The target is an integrase zinc-binding domain-containing protein from Nostocales, or possibly one domain of it.

Target sequence: MSEQHLEVLSIKRSHDSSDGSLLQFLREHEKKISGRGLTKIVLNTLRTYWWPNVLKRQGADKNTLEIAVMYSVSHLEIQISLLKHLLK

Starting minibinder sequence: SEQLIAQTVDLFNTAVAEGGKLMAKHPGNTALVKKGPNTFVRLSRKFRKNLDDEDQLKIIKKQVQDFIASLKAA

Structure prediction before any mutation:
């Protein structure tokens, strides 16, 4: 069994910057919801955008890719609706 | 109701992750793994249509919770 290697993503932004405001928002949003941590929120967003492309690069068959695309498209449609809802 | 919306969105995120695990666990069982995304699409559509309906949001939240449990058990 090979050694486990961890992938790391580190994001640091000034407290005063617009990116800093985004990170602060996500931390507060996480506290309200479940205490899951910022990592899950970020990964869920990244997965929705990129996971079908990851599978395609890995050689996934058409059925597997179709299923991943169905999840991602439907999840993005939720976000579109939530954004429109902000204006109401 | 904003809290309820946010909680339900978080559950949809969890469902996507569990659907992915199911697909990895049963590669080639298209009938089994396609049940996941079909249910997800149906629930997400109901959610999007009922963002202003607190009673429906409570029902949908429970339905997504049950869906997640079914994905974990499959």
């Amino acid at each position: 069994m090979s050694e486990q290697h961890l992938e790391v993503l580190s994001i640091k932004r000034s407290h005063d910057s617009s990116d800093g405001s985004l990170l602060q928002f996500l931390r507060e949003h996480e506290k309200k919801i479940s205490g899951r941590g910022l990592t899950k929120i970020v990964l869920n967003t990244l997965r929705t955008y990129w996971w079908p492309n990851v599978l395609k690069r890995q050689g996934a068959d058409k059925n597997t890719l179709e299923i991943a695309v169905m999840y991602s498209v439907s999840h993005l449609e939720i976000q579109i609706s939530l954004l429109k809802h902000l204006l109401k | 109701s904003e809290q309820l919306i946010a909680q339900t969105v978080d559950l949809f995120n969890t469902a996507v992750a569990e659907g992915g695990k199911l697909m990895a666990k049963h590669p080639g069982n298209t009938a089994l793994v396609k049940k996941g995304p079909n249910t997800f699409v149906r629930l997400s559509r109901k959610f999007r249509k009922n963002l202003d309906d607190e009673d429906q949001l409570k029902i949908i939240k429970k339905q997504v919770q049950d869906f997640i449990a079914s994905l974990k058990a499959a």

All structures and changes in binding described here come from computation, and none has been observed in an experiment.

The first mutant, T14Q, is predicted to bind about as well as the starting design, which remains the running best. Thr14, in the binder's first helix, has no steady partner, and the longer glutamine only grazes target Arg36. Elsewhere, binder Val16 loses contact with target Tyr71.

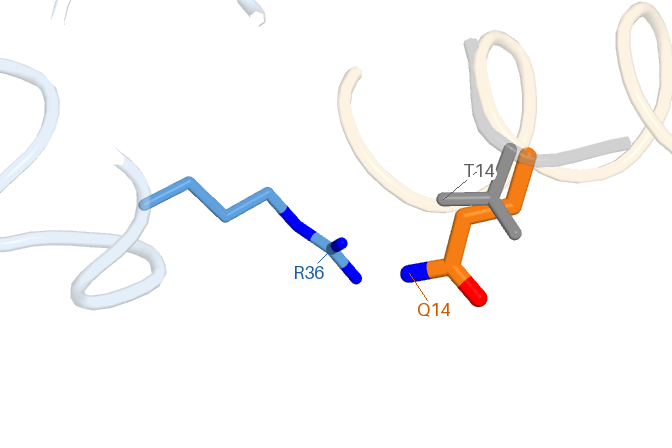
The T14Q replacement is shown with the old side chain in gray, the new one in orange and target Arg36 in blue. In every panel, a dashed line is a polar contact in that particular model; only those that persist from model to model count as bonds in the text.

Combining F12W, M23R and D52V is predicted to diminish binding. In the first helix, binder Trp12 keeps the contact that phenylalanine makes with target Ile78. Binder Arg23 gains a salt bridge to target Asp61 and a hydrogen bond to Thr64, but gives up methionine's contact with target Ile67. Loop position 52 stays peripheral. The new polar bonds may not repay the lost hydrophobic packing, although no single replacement can be blamed.

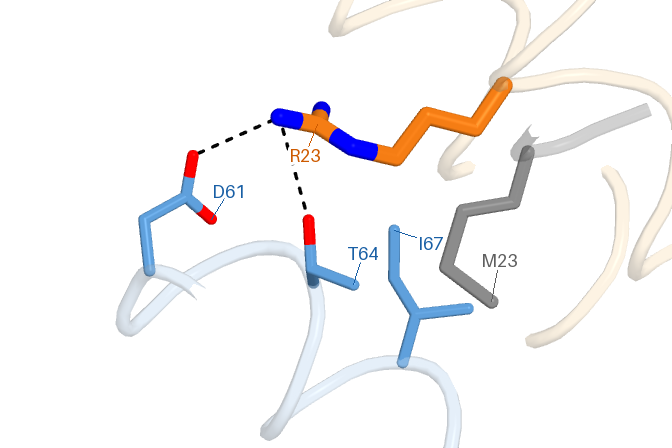
M23R is shown with target Asp61, Thr64 and Ile67.

N38W, in the binder's second helix, leaves predicted binding essentially unchanged. The indole rests against target Met70, which asparagine hardly reaches, while binder Asp10 leaves target Ile33 and lies near the like-charged target Glu30. A larger contact at one position need not improve the whole interface.

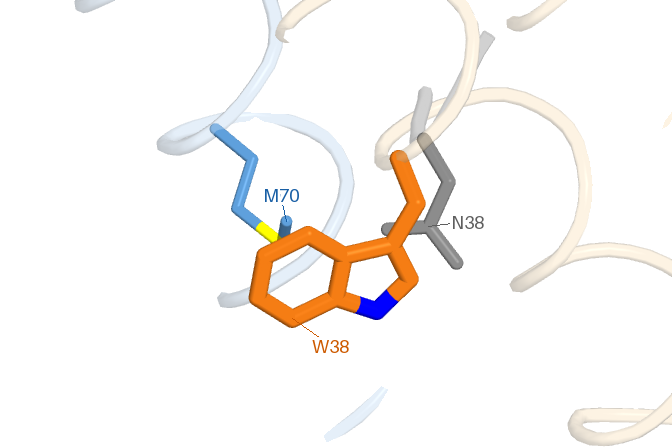
N38W is shown beside target Met70.

The G36A mutant is neither a better nor a poorer predicted binder. With or without the added methyl group, this second-helix position only skims target Tyr71. Binder Val33 loses its contact with target Ile67 at no evident cost.

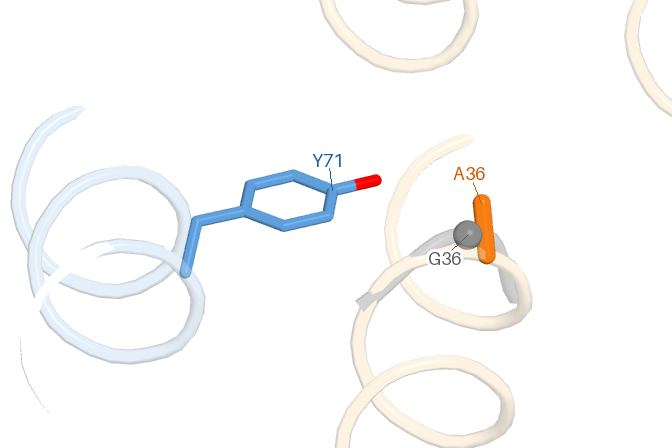
G36A appears with target Tyr71.

Together, D10Y, N13H and L51I make little difference to predicted binding. In the first helix, binder Tyr10 adds target Ser34 to the existing Ile33 contact, and binder His13 preserves asparagine's contact with target Asn44 and its hydrogen bond to His75. In the loop, binder Ile51 keeps target His85 but loses Ser81 and Leu82, while binder Asp52 gains a hydrogen bond to that histidine. Gains and losses may cancel.

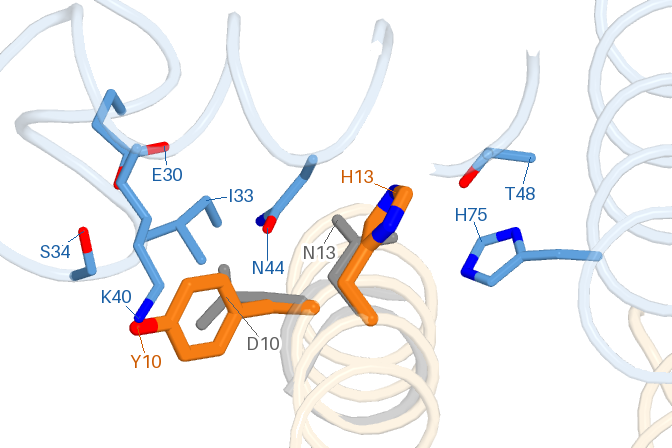
D10Y and N13H are drawn among target residues including Ile33, Ser34, Asn44 and His75.

A mutant carrying F12Y, T30H and F47W is predicted to bind much like the running best. Binder Tyr12 still offers an aromatic ring to target Ile78. In the second helix, binder His30 hydrogen-bonds to target Asn63, which threonine scarcely reaches, while binder Trp47 keeps target Leu82 but loses Ile78. These aromatic exchanges appear tolerable, at least in this combination.

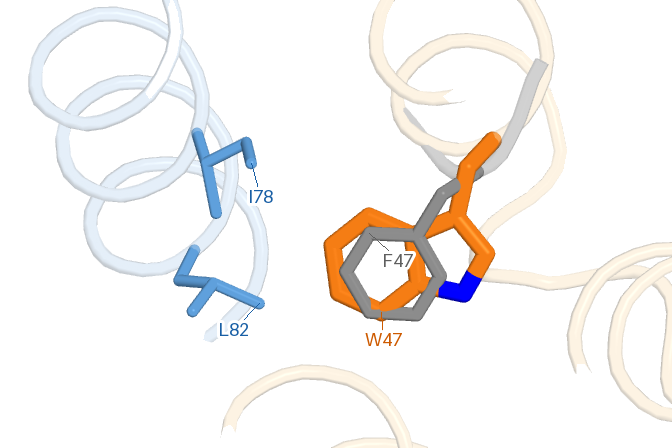
F47W is shown with target Ile78 and Leu82.

I5L has no appreciable effect on predicted binding. Ile5, early in the binder's first helix, brushes target Leu82 and His85, whereas leucine brushes only the histidine. Binder Asp52 again hydrogen-bonds to target His85 without a net benefit.

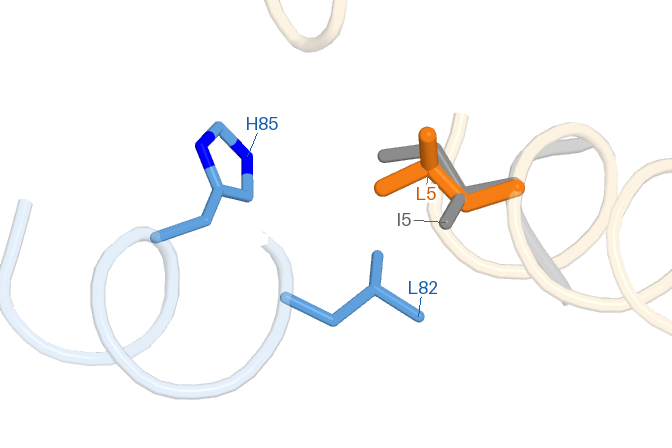
I5L appears with target Leu82 and His85.

The F40W mutant is predicted to bind more weakly. Phe40, in the binder's second helix, lies against target Tyr71, Ser74 and His75, and tryptophan keeps these neighbors while adding Ile78. However, binder Asn13 loses its hydrogen bond to target His75, and binder Met23 and Val33 lose target Thr64 and Ile67, respectively. The larger ring probably fits only by disturbing the surrounding interface.

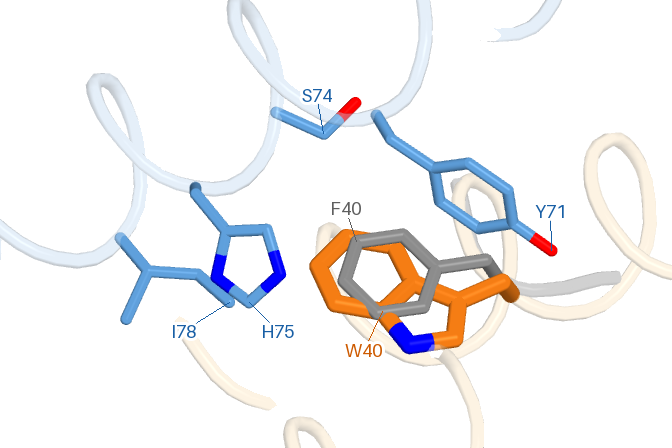
F40W is shown with target Tyr71, Ser74, His75 and Ile78.

With T14Y, N38V and S44L, the design becomes a far poorer predicted binder. Beforehand, binder Thr14 and Asn38 contribute little contact, whereas Ser44, in the second helix, hydrogen-bonds to target Ser74 and sits against target Ile78. The mutant cannot be placed reliably on the target, so its contacts are unknown. The old contacts make S44L the likeliest cause, but this combination does not isolate it.

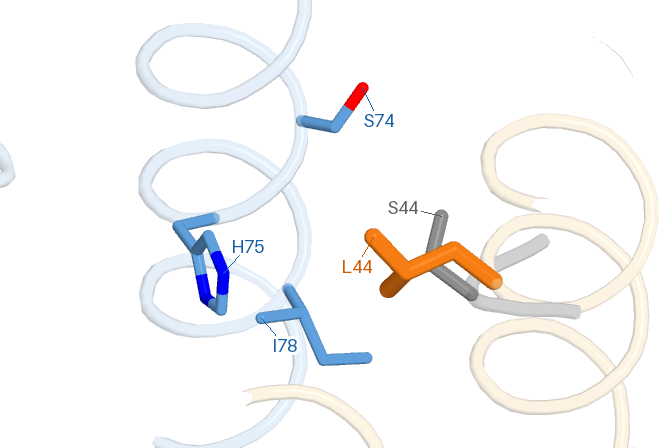
S44L is drawn with target Ser74, His75 and Ile78.

F12R is predicted to diminish binding sharply. Arginine still reaches target Ile78 and adds hydrogen bonds to target Ser74 and His75. Meanwhile, binder Asn13 loses its own bond to that histidine, and binder Phe47 parts from target Leu82. A plausible reading is that a charged group is costly to bury in place of an aromatic ring and competes with an existing hydrogen bond.

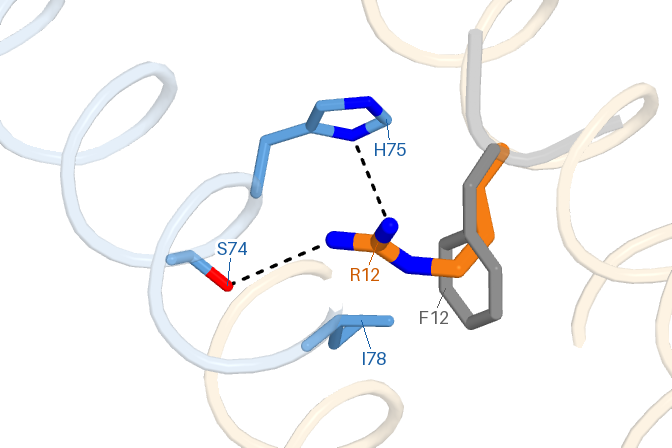
F12R appears with target Ser74, His75 and Ile78.

Predicted binding holds steady with D10T. Binder Asp10 leans on target Ile33, while threonine makes only glancing contact with target Ile33, Ser34 and Arg36. Neither the negative charge nor close packing seems essential here.

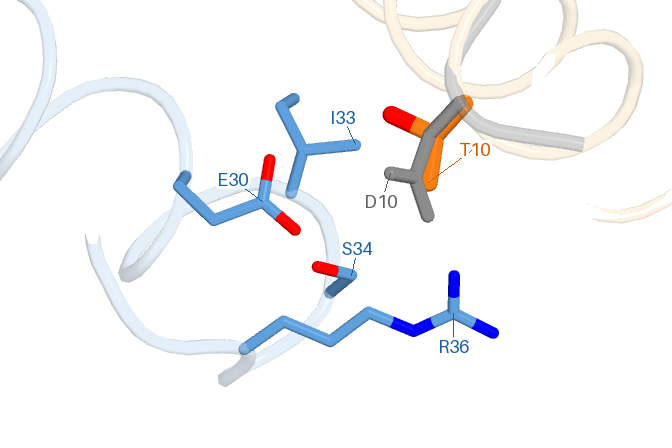
D10T is shown with target Glu30, Ile33, Ser34 and Arg36.

The Q7E mutant is predicted to bind about as tightly as the running best. Glutamine and glutamate alike lie at the fringe of target Ile33, so this first-helix position has little to lose. As with N38W, binder Asp10 leaves target Ile33 and approaches target Glu30 without an evident penalty.

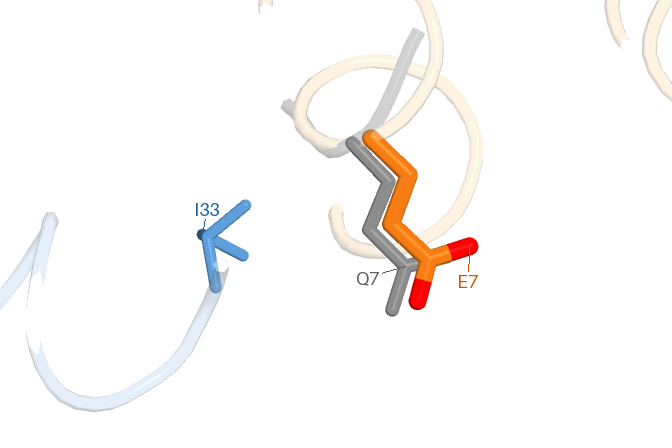
Q7E is drawn beside target Ile33.

Introducing Q7I, R48T and L51N gives a mutant predicted to bind much worse. Position 7 remains marginal. Arg48, in the binder's second helix, forms a salt bridge with target Glu77 and lies along Ile78 and Ser81; threonine retains only the serine, with a backbone hydrogen bond. Binder Asn51 also hydrogen-bonds to target Ser81 but abandons leucine's contacts with target Leu82 and His85. Losing both charge pairing and nonpolar packing probably explains the decline, though their shares cannot be separated.

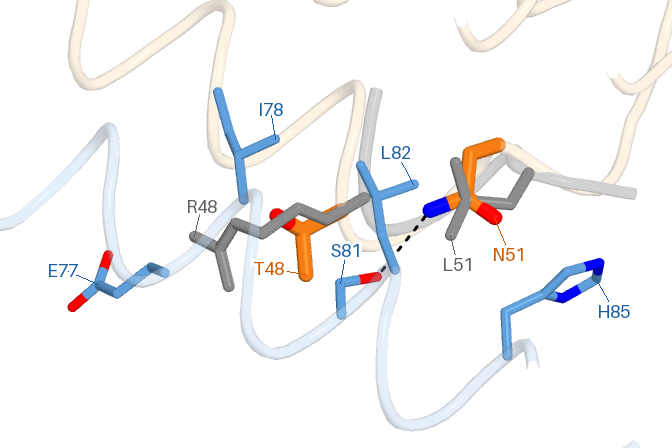
R48T and L51N are shown with target Glu77, Ile78, Ser81, Leu82 and His85.

On its own, S44L is predicted to diminish binding greatly, and again no reliable bound arrangement emerges. Leucine lacks the hydroxyl that lets binder Ser44 bond to target Ser74, and it is probably too bulky for the space beside target Ile78. This replacement is therefore sufficient to account for the earlier result with T14Y and N38V.

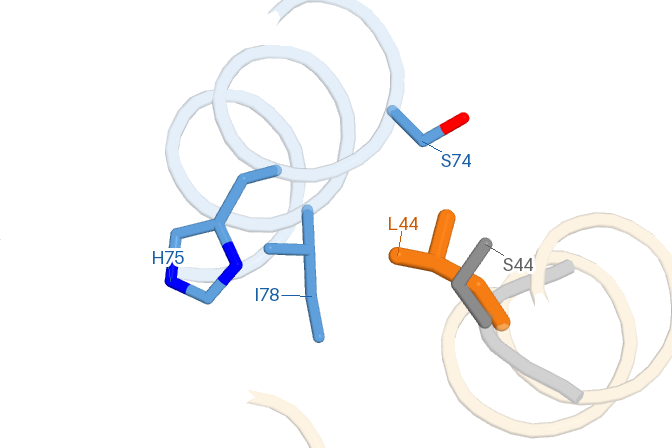
S44L appears with target Ser74, His75 and Ile78.

P37A is predicted to boost binding, and this mutant becomes the running best. Pro37, in the binder's second helix, contacts target Ile67, Met70 and Tyr71, and alanine keeps Met70 and Tyr71. Binder Val41 now meets target Met70, while binder Val16 shifts from target Tyr71 to His75. Proline cannot donate a helical backbone hydrogen bond, so alanine may allow a more regular helix that settles better against the target.

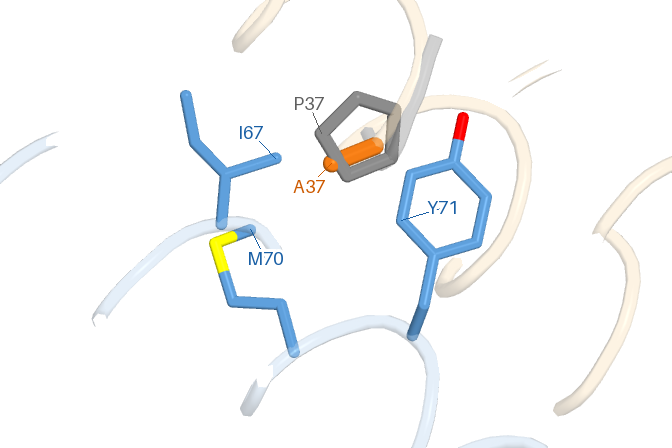
P37A is shown with target Ile67, Met70 and Tyr71.

Added to the Ala37 design, F40M leaves predicted binding about the same and is not carried forward. Methionine covers target Tyr71, Ser74 and His75 as phenylalanine does. Nearby contacts adjust, with binder Met23 gaining target Ala68 and binder Phe47 losing target Leu82. The site appears to need a hydrophobic side chain of suitable size, which need not be aromatic.

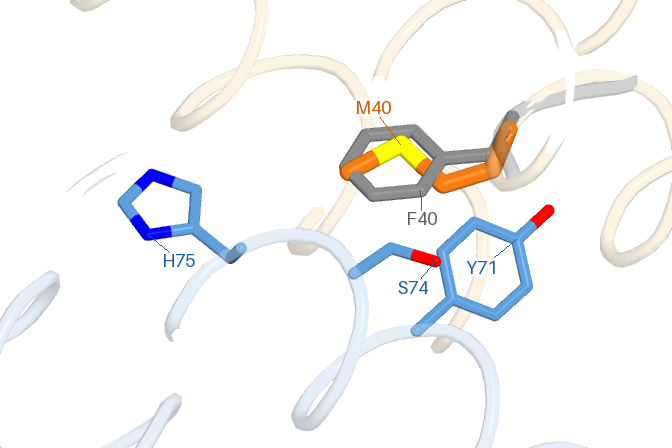
F40M is drawn with target Tyr71, Ser74 and His75.

The mutant with N38L, F40V and V41K is predicted to bind worse than the running best. Binder Leu38 gains contact with target Met70, but binder Lys41 gives up valine's contact with that residue. The short Val40 retains target Tyr71 while losing Ser74 and His75, and binder Ser44 loses a hydrogen bond to the backbone of target Ser74. An underfilled site at position 40 is a reasonable explanation, although the other replacements may contribute.

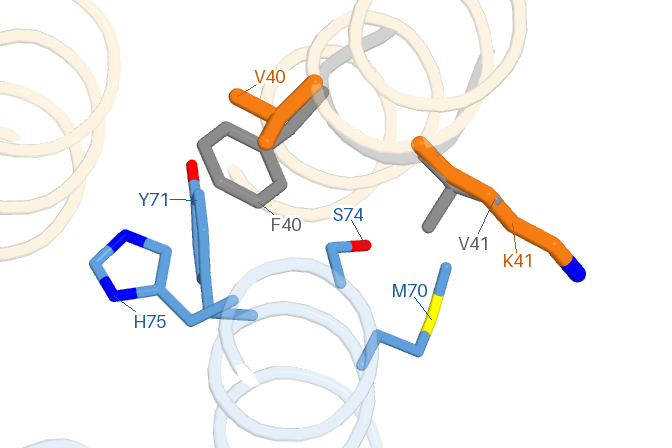
F40V and V41K are shown with target Met70, Tyr71, Ser74 and His75.

N38K brings no real change in predicted binding, so the running best still carries only P37A. Lysine, like asparagine, hardly engages target Met70, although binder Lys34 now meets it. Together with N38W, this suggests that position 38 accepts very different side chains.

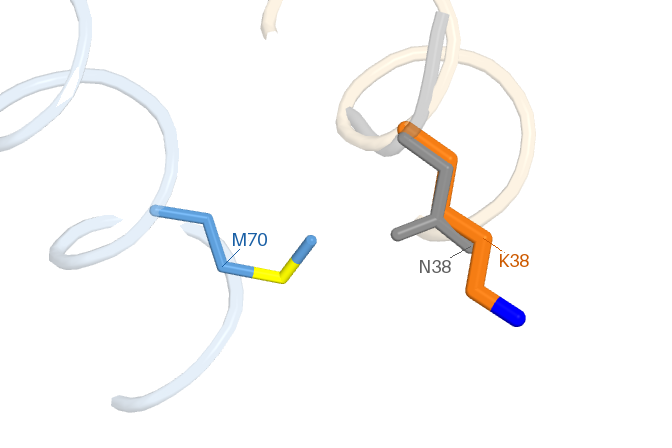
N38K appears beside target Met70.

With V9A, N13S and K34R added, the design is predicted to bind more tightly and becomes the running best. In the first helix, binder Ala9 largely withdraws from target Leu82, which valine contacts, and binder Ser13 preserves the contact with target Asn44 and the hydrogen bond to His75. In the second, binder Arg34 keeps lysine's salt bridge to target Glu66 and its contact with Ile67. Binder Met23 gains target Ala68, and binder Asp10 no longer lies near target Glu30, but binder Val41 loses target Met70. These contacts do not clearly explain the gain, and credit belongs to the set.

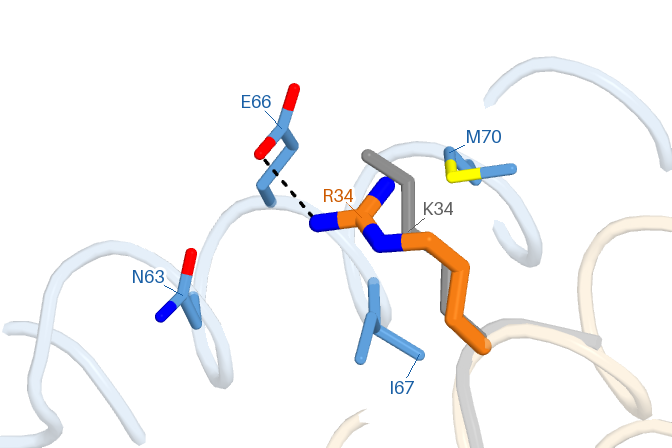
K34R is shown with target Asn63, Glu66, Ile67 and Met70.

The best design overall carries V9A, N13S, K34R and P37A. It is a far better predicted binder than the starting design, and its interface is modelled with confidence.

Final sequence: SEQLIAQTADLFSTAVAEGGKLMAKHPGNTALVRKGANTFVRLSRKFRKNLDDEDQLKIIKKQVQDFIASLKAA

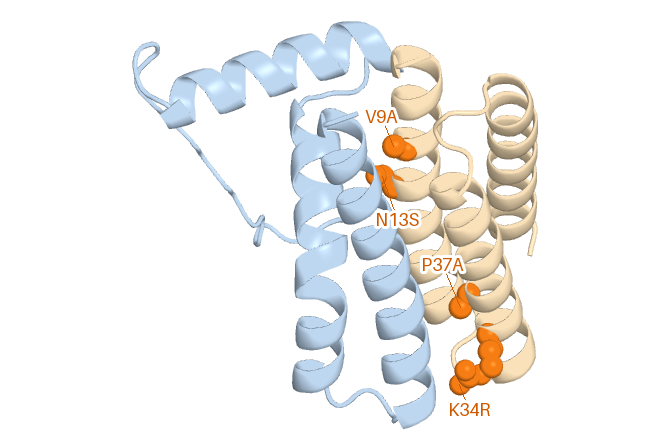
The whole final complex is shown with the target in pale blue, the binder in pale orange and the side chains changed by V9A, N13S, K34R and P37A as orange spheres.

The predictions favor a binder that covers the target's helical surface from Ile67 to His85 with well-fitted, mostly nonpolar side chains. Binder position 40 suits phenylalanine or methionine against target Tyr71, Ser74 and His75; tryptophan seems too large, and valine may be too small. Binder position 12 suits an uncharged aromatic ring beside target Ile78, with binder Phe47 and Leu51 continuing the packing toward target Leu82 and His85. At the other end, binder Met23 and Val33 cover target Ile67, and alanine is preferred to proline at binder position 37.

Among the polar positions, the predictions favor a small serine at binder position 44, bonded to target Ser74, and a hydrogen-bonding side chain at 13 for target His75, whether asparagine, histidine or serine. Binder Arg34 and Arg48 pair with target Glu66 and Glu77, respectively, though neither position is tested alone. Binder positions 5, 7, 10, 14, 36 and 38 tolerate the single replacements tried but gain nothing from them. The changes to avoid are leucine at 44, arginine at 12, excess bulk at 40, and short polar residues at 48 and 51 together.